The target is SsrA-binding protein.

Target sequence: MADILNNSKARRDYHILDTFEAGIVLHGTEVKALRAGRGQLSDSFARVENEEVWLYNTHIDEYTFGNIQNHQPKAPRKLLLHKSEIRKLFDLASVKGNAIVPLSFYWKNGKVKVSLGVGKGKVEFDKREDIKKRDSDREIKRATMHHAKGK

Starting minibinder sequence: GRIVRVFRNAAGEPVIYLDDDGLAHLYKEFQDLVDNKKDKNGEPLMDLYVDLMQGDATPASLREFVAALDQ

This is the structural model for those sequences.
Amino acid sequence: MADILNNSKARRDYHILDTFEAGIVLHGTEVKALRAGRGQLSDSFARVENEEVWLYNTHIDEYTFGNIQNHQPKAPRKLLLHKSEIRKLFDLASVKGNAIVPLSFYWKNGKVKVSLGVGKGKVEFDKREDIKKRDSDREIKRATMHHAKGK
Amino acid sequence: GRIVRVFRNAAGEPVIYLDDDGLAHLYKEFQDLVDNKKDKNGEPLMDLYVDLMQGDATPASLREFVAALDQ
């Protein structure tokens, strides 16, 4: 069985235009957690920054107890691709409406690999309505914070 | 993070460094070599680099990787 994590949300939310295979820089404890299937990709995204590709918002549980502290489960993680692939990703992601999203993590030859998708969002909300909703949510959140006891 | 240790090639050039989180970072001047070279077994050096970056890096394995780039 090759798959470790799958990102069903990304496939629902985006038309996938291209895919790329990437390596990923991981601590040993993160590899252990992935071997147990302990992670989530649903809100993950990647960006091309300074000729490198970085993966954000991927959650990987760590194996910790006592004094061995959990390192940041959502830490940014470097993806490993050939230079020509990074260039292509940069060009594709520069198109308005495109995003780079991880589709899956999987085992290949004993290594964790990432399937990256370049996708165009399927549904756009009204940007004007989103802005007003965000402002309204702030006002409601302040009032409901008094009511809801949330931290 | 902060650079803790730098591994140099035979010419004295910095190739890869360890940070204080224990992660190894390839200097970008060597990215093209990793892209294009093979190890002694004919395997792409990119595959070895990925292995090292997934919790297997030791000073010995990093020196071996640097030596493979010099081939």

All structures and binding outcomes here come from computation, and none has been measured.

## Variant 1: D47E and V50G

Problem: In binder helix 2, D47 grazes target K111 and K113, while V50 rests against target G23, L80 and K111. What do D47E and V50G do together?

Solution: The calculation strongly disfavors them and finds no reliable pose. Glycine may sacrifice packing and loosen the helix, though neither mutation is isolated. The starting design remains the running best.

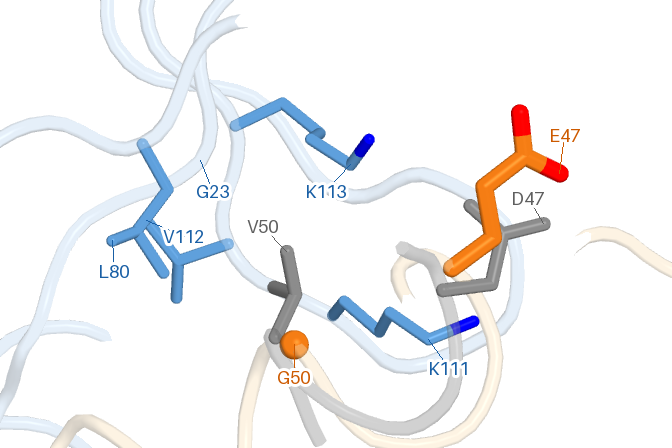
V50G and D47E overlaid on the earlier pose near target G23, L80, K111 and K113, with old side chains gray, new ones orange and target residues blue. Here and below, any dashes link polar atoms that lie close in one sampled model; some don't hold up in repeat predictions, and the text doesn't count them.

## Variant 2: D21W and V50L

Problem: Binder loop residue D21 brushes target H27, and V50 meets target G23, L80 and K111. Is there room for D21W and V50L?

Solution: The pair is predicted to be harmful and is dropped. With the binder's placement uncertain, crowding is only a possible explanation.

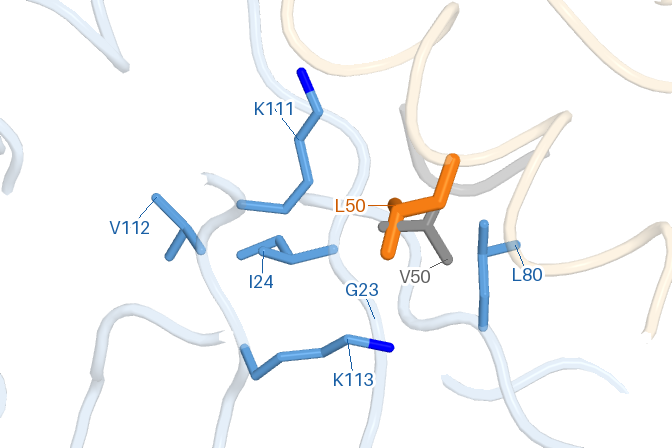
V50L among target G23, L80, K111 and K113.

## Variant 3: D35L

Problem: D35, in binder helix 1, lies against target H82 and hydrogen-bonds to it and to the target K83 backbone. Can leucine substitute?

Solution: D35L is strongly disfavored, gives no dependable pose and is discarded. Leucine's side chain cannot form those hydrogen bonds, which probably explains the loss.

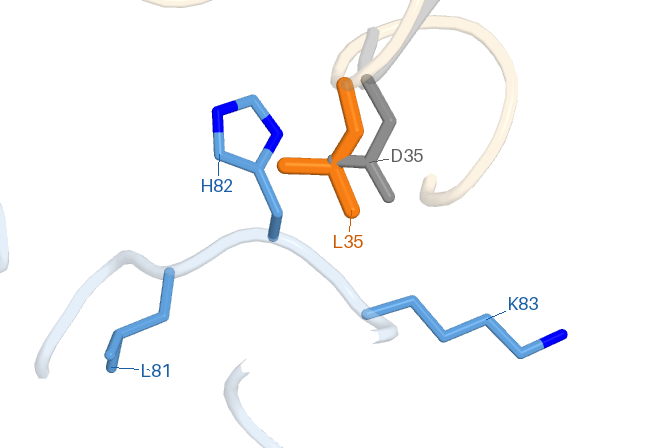
D35L overlaid on the earlier pose beside target L81, H82 and K83.

## Variant 4: M53A

Problem: M53, in binder helix 2, contacts target V25 and L80 and shares a backbone hydrogen bond with target L26. What does M53A change?

Solution: It is predicted to be harmless but no improvement, so methionine stays. Alanine loses the L80 contact and keeps the other two, suggesting that bulk is dispensable here.

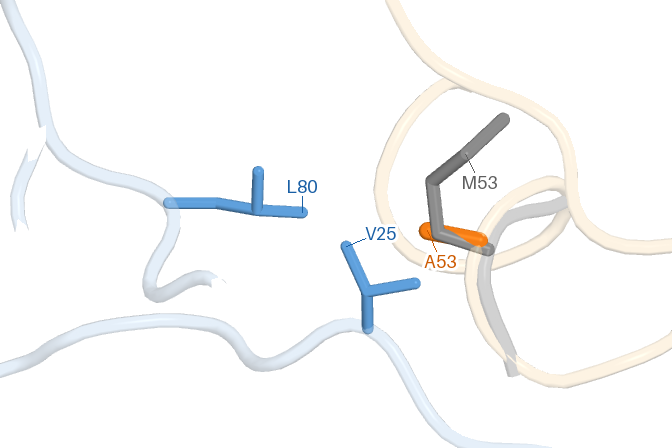
M53A beside target V25 and L80.

## Variant 5: D21A

Problem: Binder D21 only skims target H27. Does D21A matter?

Solution: The calculation disfavors it, so aspartate stays. No reliable pose emerges, and so faint a contact does not explain the result.

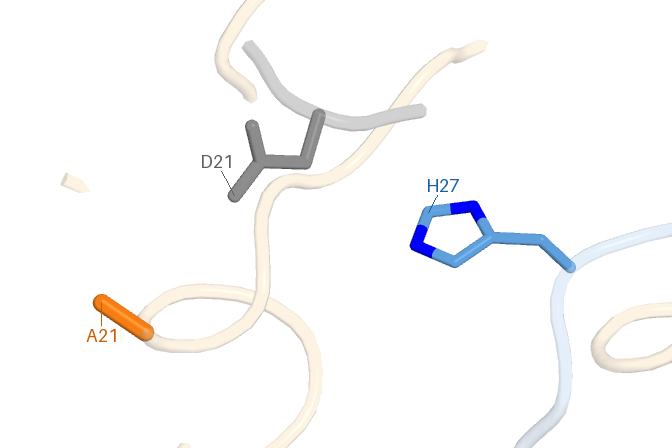
D21A overlaid on the earlier pose near target H27.

## Variant 6: K28L

Problem: K28, in binder helix 1, lightly touches target E51. How does K28L fare?

Solution: It is predicted to be very harmful and is rejected. The binder cannot be placed with confidence; perhaps lysine's positive charge matters even without close contact.

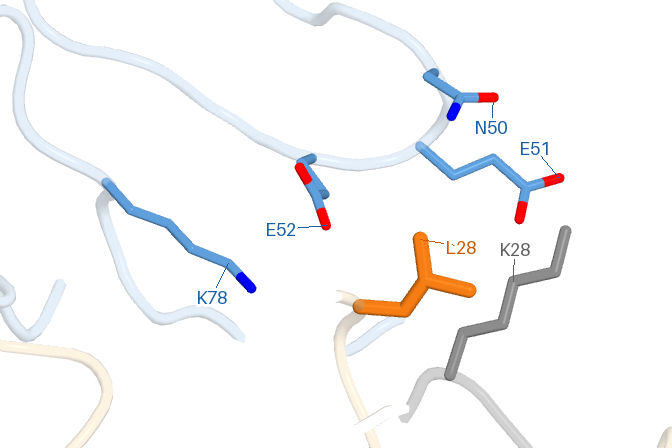
K28L overlaid on the earlier pose near target N50, E51, E52 and K78.

## Variant 7: D47Y

Problem: Binder D47 sits just within reach of target K111 and K113. Would the aromatic ring of D47Y suit them?

Solution: Tyrosine is disfavored and not kept. The pose is uncertain, but removing an acid near two lysines may weaken the modelled attraction.

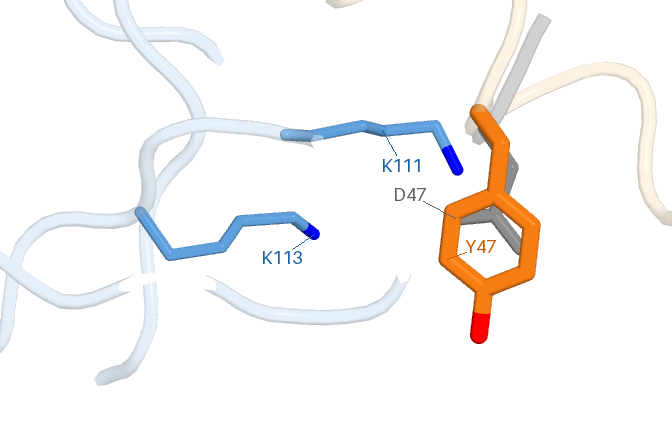
D47Y overlaid on the earlier pose near target K111 and K113.

## Variant 8: L23R

Problem: L23, on binder strand 3, leans on target V25 and H27. What happens when L23R introduces a charge?

Solution: The calculation favors it, making this the running best. Arginine keeps both contacts, hydrogen-bonds to H27 and forms a salt bridge with target E30. Its long stem apparently replaces leucine's packing while its tip reaches polar partners.

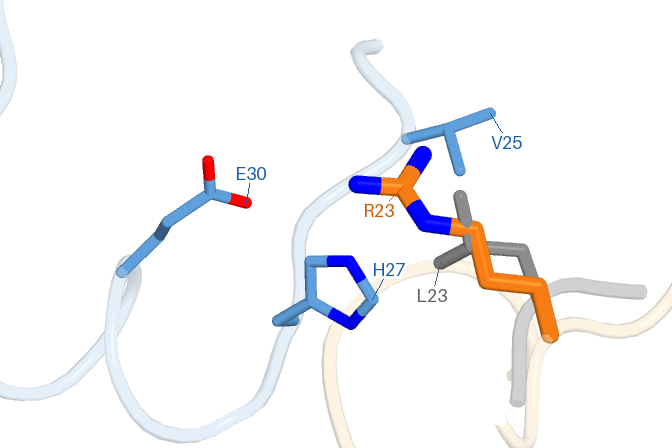
L23R beside target V25, H27 and E30.

## Variant 9: V50D

Problem: Binder V50 nestles against target G23, L80 and K111. Does the small acid introduced by V50D belong here?

Solution: It is predicted to be harmful, so valine stays. Aspartate keeps L80 and forms a salt bridge with target K113, but loses G23 and K111. Binder D51 gains a salt bridge with target K111, binder D56 hydrogen-bonds to the target G28 backbone, and binder Q54 loses its packing against target L26. The lost packing may outweigh these polar gains.

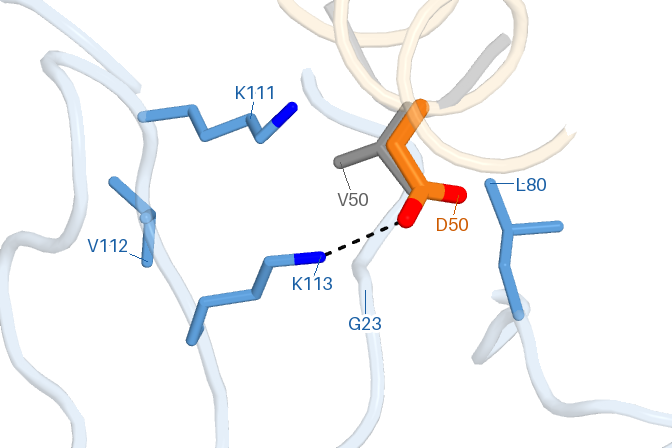
V50D among target G23, L80, K111 and K113.

## Variant 10: V50E and E64R

Problem: Binder V50 still touches target G23, L80 and K111, while E64, in binder helix 3, has no consistent target partner. What about V50E with E64R?

Solution: The pair is predicted to be helpful, and both join the running best. E50 forms a salt bridge with target K113 while lying against L80 and K111; R64 makes no lasting contact. Again, binder D51 pairs with target K111 and binder Q54 loses target L26. Glutamate's extra length over aspartate plausibly allows both packing and charge pairing, though E64R may also contribute.

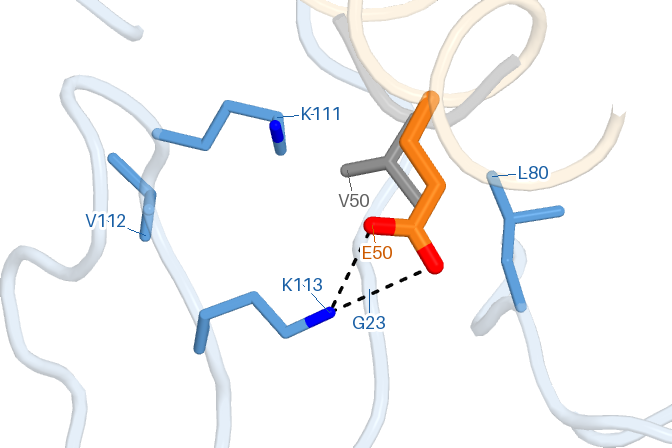
V50E among target G23, L80, K111 and K113.

## Variant 11: D21H and D56Q

Problem: In the binder's loops, D21 grazes target H27 and D56 hydrogen-bonds to the target G28 backbone. What follows from D21H and D56Q?

Solution: They are strongly disfavored and set aside. Binder H21 merely brushes target Q69 and Q56 has no stable partner, although binder Q54 regains target L26. Losing the G28 bond may hurt, but variant 5 suggests that replacing D21 could too.

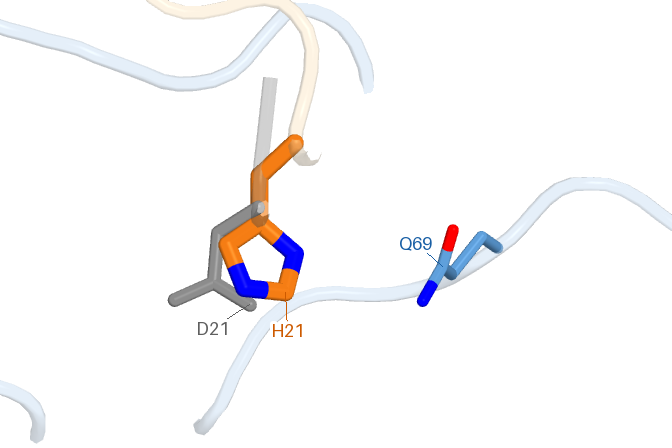
D21H near target Q69.

## Variant 12: R23L and Y49I

Problem: Binder R23 now lies against and hydrogen-bonds to target H27, while Y49, in binder helix 2, contacts target L80. How do R23L and Y49I fare?

Solution: The pair is predicted to be very harmful, yields no trustworthy pose and is dropped. Undoing variant 8 probably explains part of this; isoleucine's share is unknown.

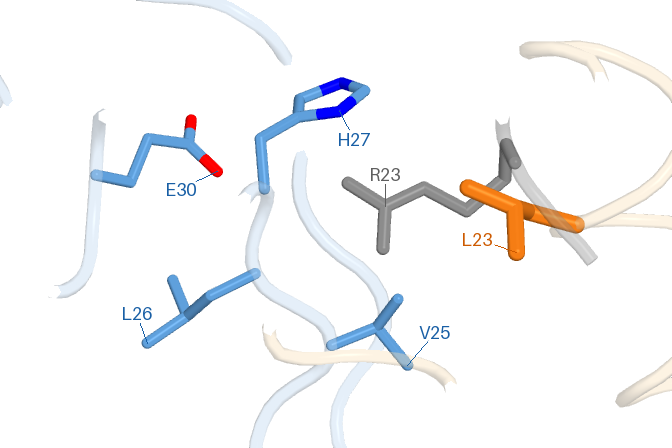
R23L overlaid on the earlier pose near target V25, H27 and E30.

## Variant 13: Y49W and Q54R

Problem: Binder Y49 touches target L80. Binder loop residue Q54 hydrogen-bonds to the backbone of target I24 and V112 and rests against K111 and V112. Do Y49W and Q54R fit?

Solution: The calculation strongly disfavors them, so neither is kept. The pose is unresolved. Arginine may fail to reproduce glutamine's hydrogen bonds, or tryptophan may be too bulky.

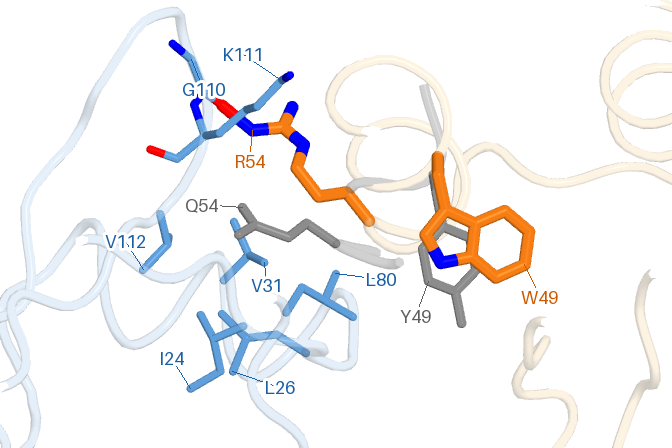
Q54R and Y49W near target I24, L26, L80, K111 and V112.

## Variant 14: D21E and D32G

Problem: Binder D21 skims target H27, and D32, in binder helix 1, forms a salt bridge with target K83. What do D21E and D32G bring?

Solution: They are strongly disfavored, and the running best stands. E21 still skims H27, while G32 hardly reaches K83. The missing salt bridge is a plausible cause, but D21E cannot be excluded.

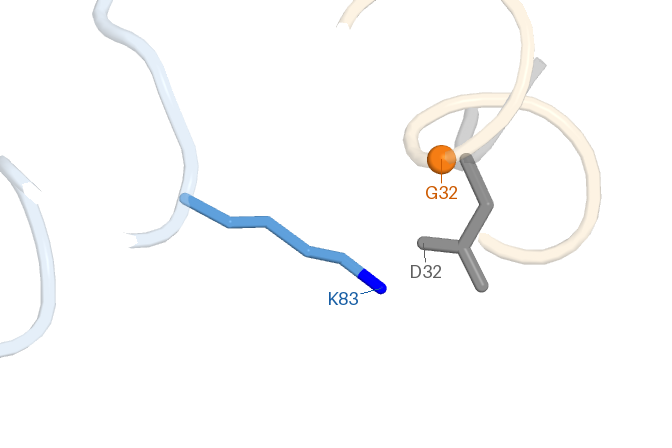
D32G beside target K83.

## Variant 15: R23V

Problem: Binder R23 meets target H27 through packing and a hydrogen bond. Would R23V, with its strand-friendly valine, serve?

Solution: It is predicted to be very harmful, so arginine stays. Valine loses H27 and only grazes target V25, probably because it is too short. Elsewhere, binder H25 gains contact with target W54, and binder D35 loses a backbone hydrogen bond to target H82.

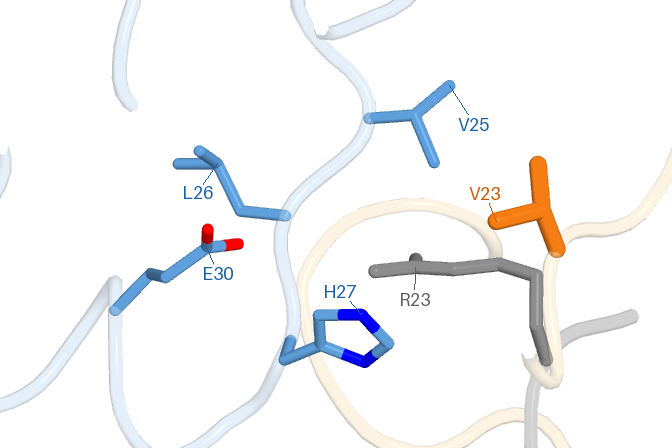
R23V near target V25, H27 and E30.

## Variant 16: M53Q

Problem: Binder M53 sits against target V25 and L80, its backbone bonded to target L26. How does the more polar M53Q compare?

Solution: It is favored by the calculation and becomes the running best. Glutamine makes the same contacts as methionine, so they do not explain the gain.

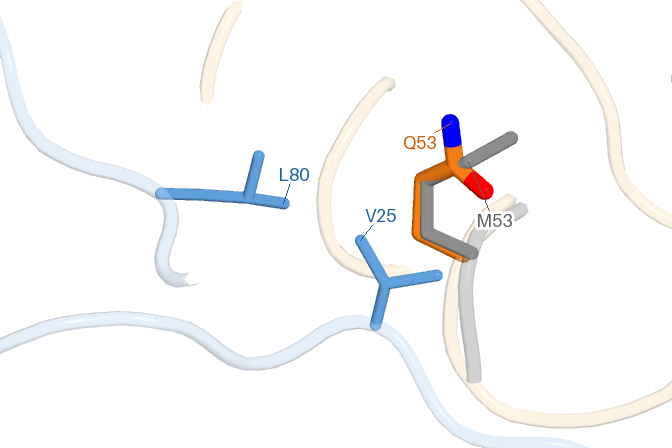
M53Q beside target V25 and L80.

## Variant 17: E29K and M46S

Problem: E29, in binder helix 1, has no regular target contact, while M46, in binder helix 2, presses against target H82. What results from E29K and M46S?

Solution: The pair is strongly disfavored and discarded. K29 finds no steady partner, S46 scarcely reaches H82, and binder D35 loses its packing and hydrogen bonds with H82. Methionine may support that cluster, although the charge reversal could also matter.

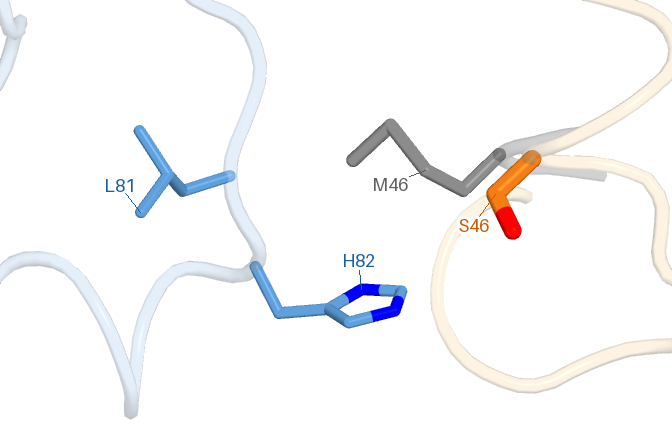
M46S beside target L81 and H82.

## What the target wants

The overall best is variant 16, which carries L23R, V50E, M53Q and E64R. The calculation strongly favors it over the start and predicts its interface with confidence.

Final sequence: GRIVRVFRNAAGEPVIYLDDDGRAHLYKEFQDLVDNKKDKNGEPLMDLYEDLQQGDATPASLRRFVAALDQ

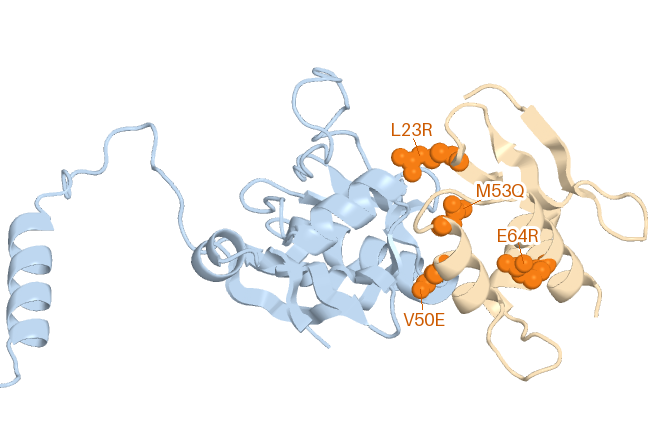
The final complex, with the target pale blue, the binder pale orange and side chains that differ from the start as orange spheres.

The predictions favor a binder that combines packing with polar contacts. They prefer arginine at binder position 23, reaching target H27. At binder position 50, glutamate, tested only alongside E64R, covers target L80 and K111 while pairing with K113. Binder acids D32, D35 and D51 engage target K83, H82 and K111 respectively, and the large binder side chains M46 and Y49 lie against target H82 and L80.

The target's backbone also offers hydrogen bonds: L26 to the backbone of binder Q53 and G55, I24 and V112 to binder Q54, and G28 to binder D56. Glutamine is preferred at binder position 53, though alanine does about as well as methionine.

In the binder, the predictions argue against valine at 23, aspartate at 50, leucine at 35, and uncharged replacements for D21, K28 and D47, however faint their contacts look. They also favor keeping D32, M46, Y49, Q54 and D56, with less certainty because each was changed only alongside another mutation.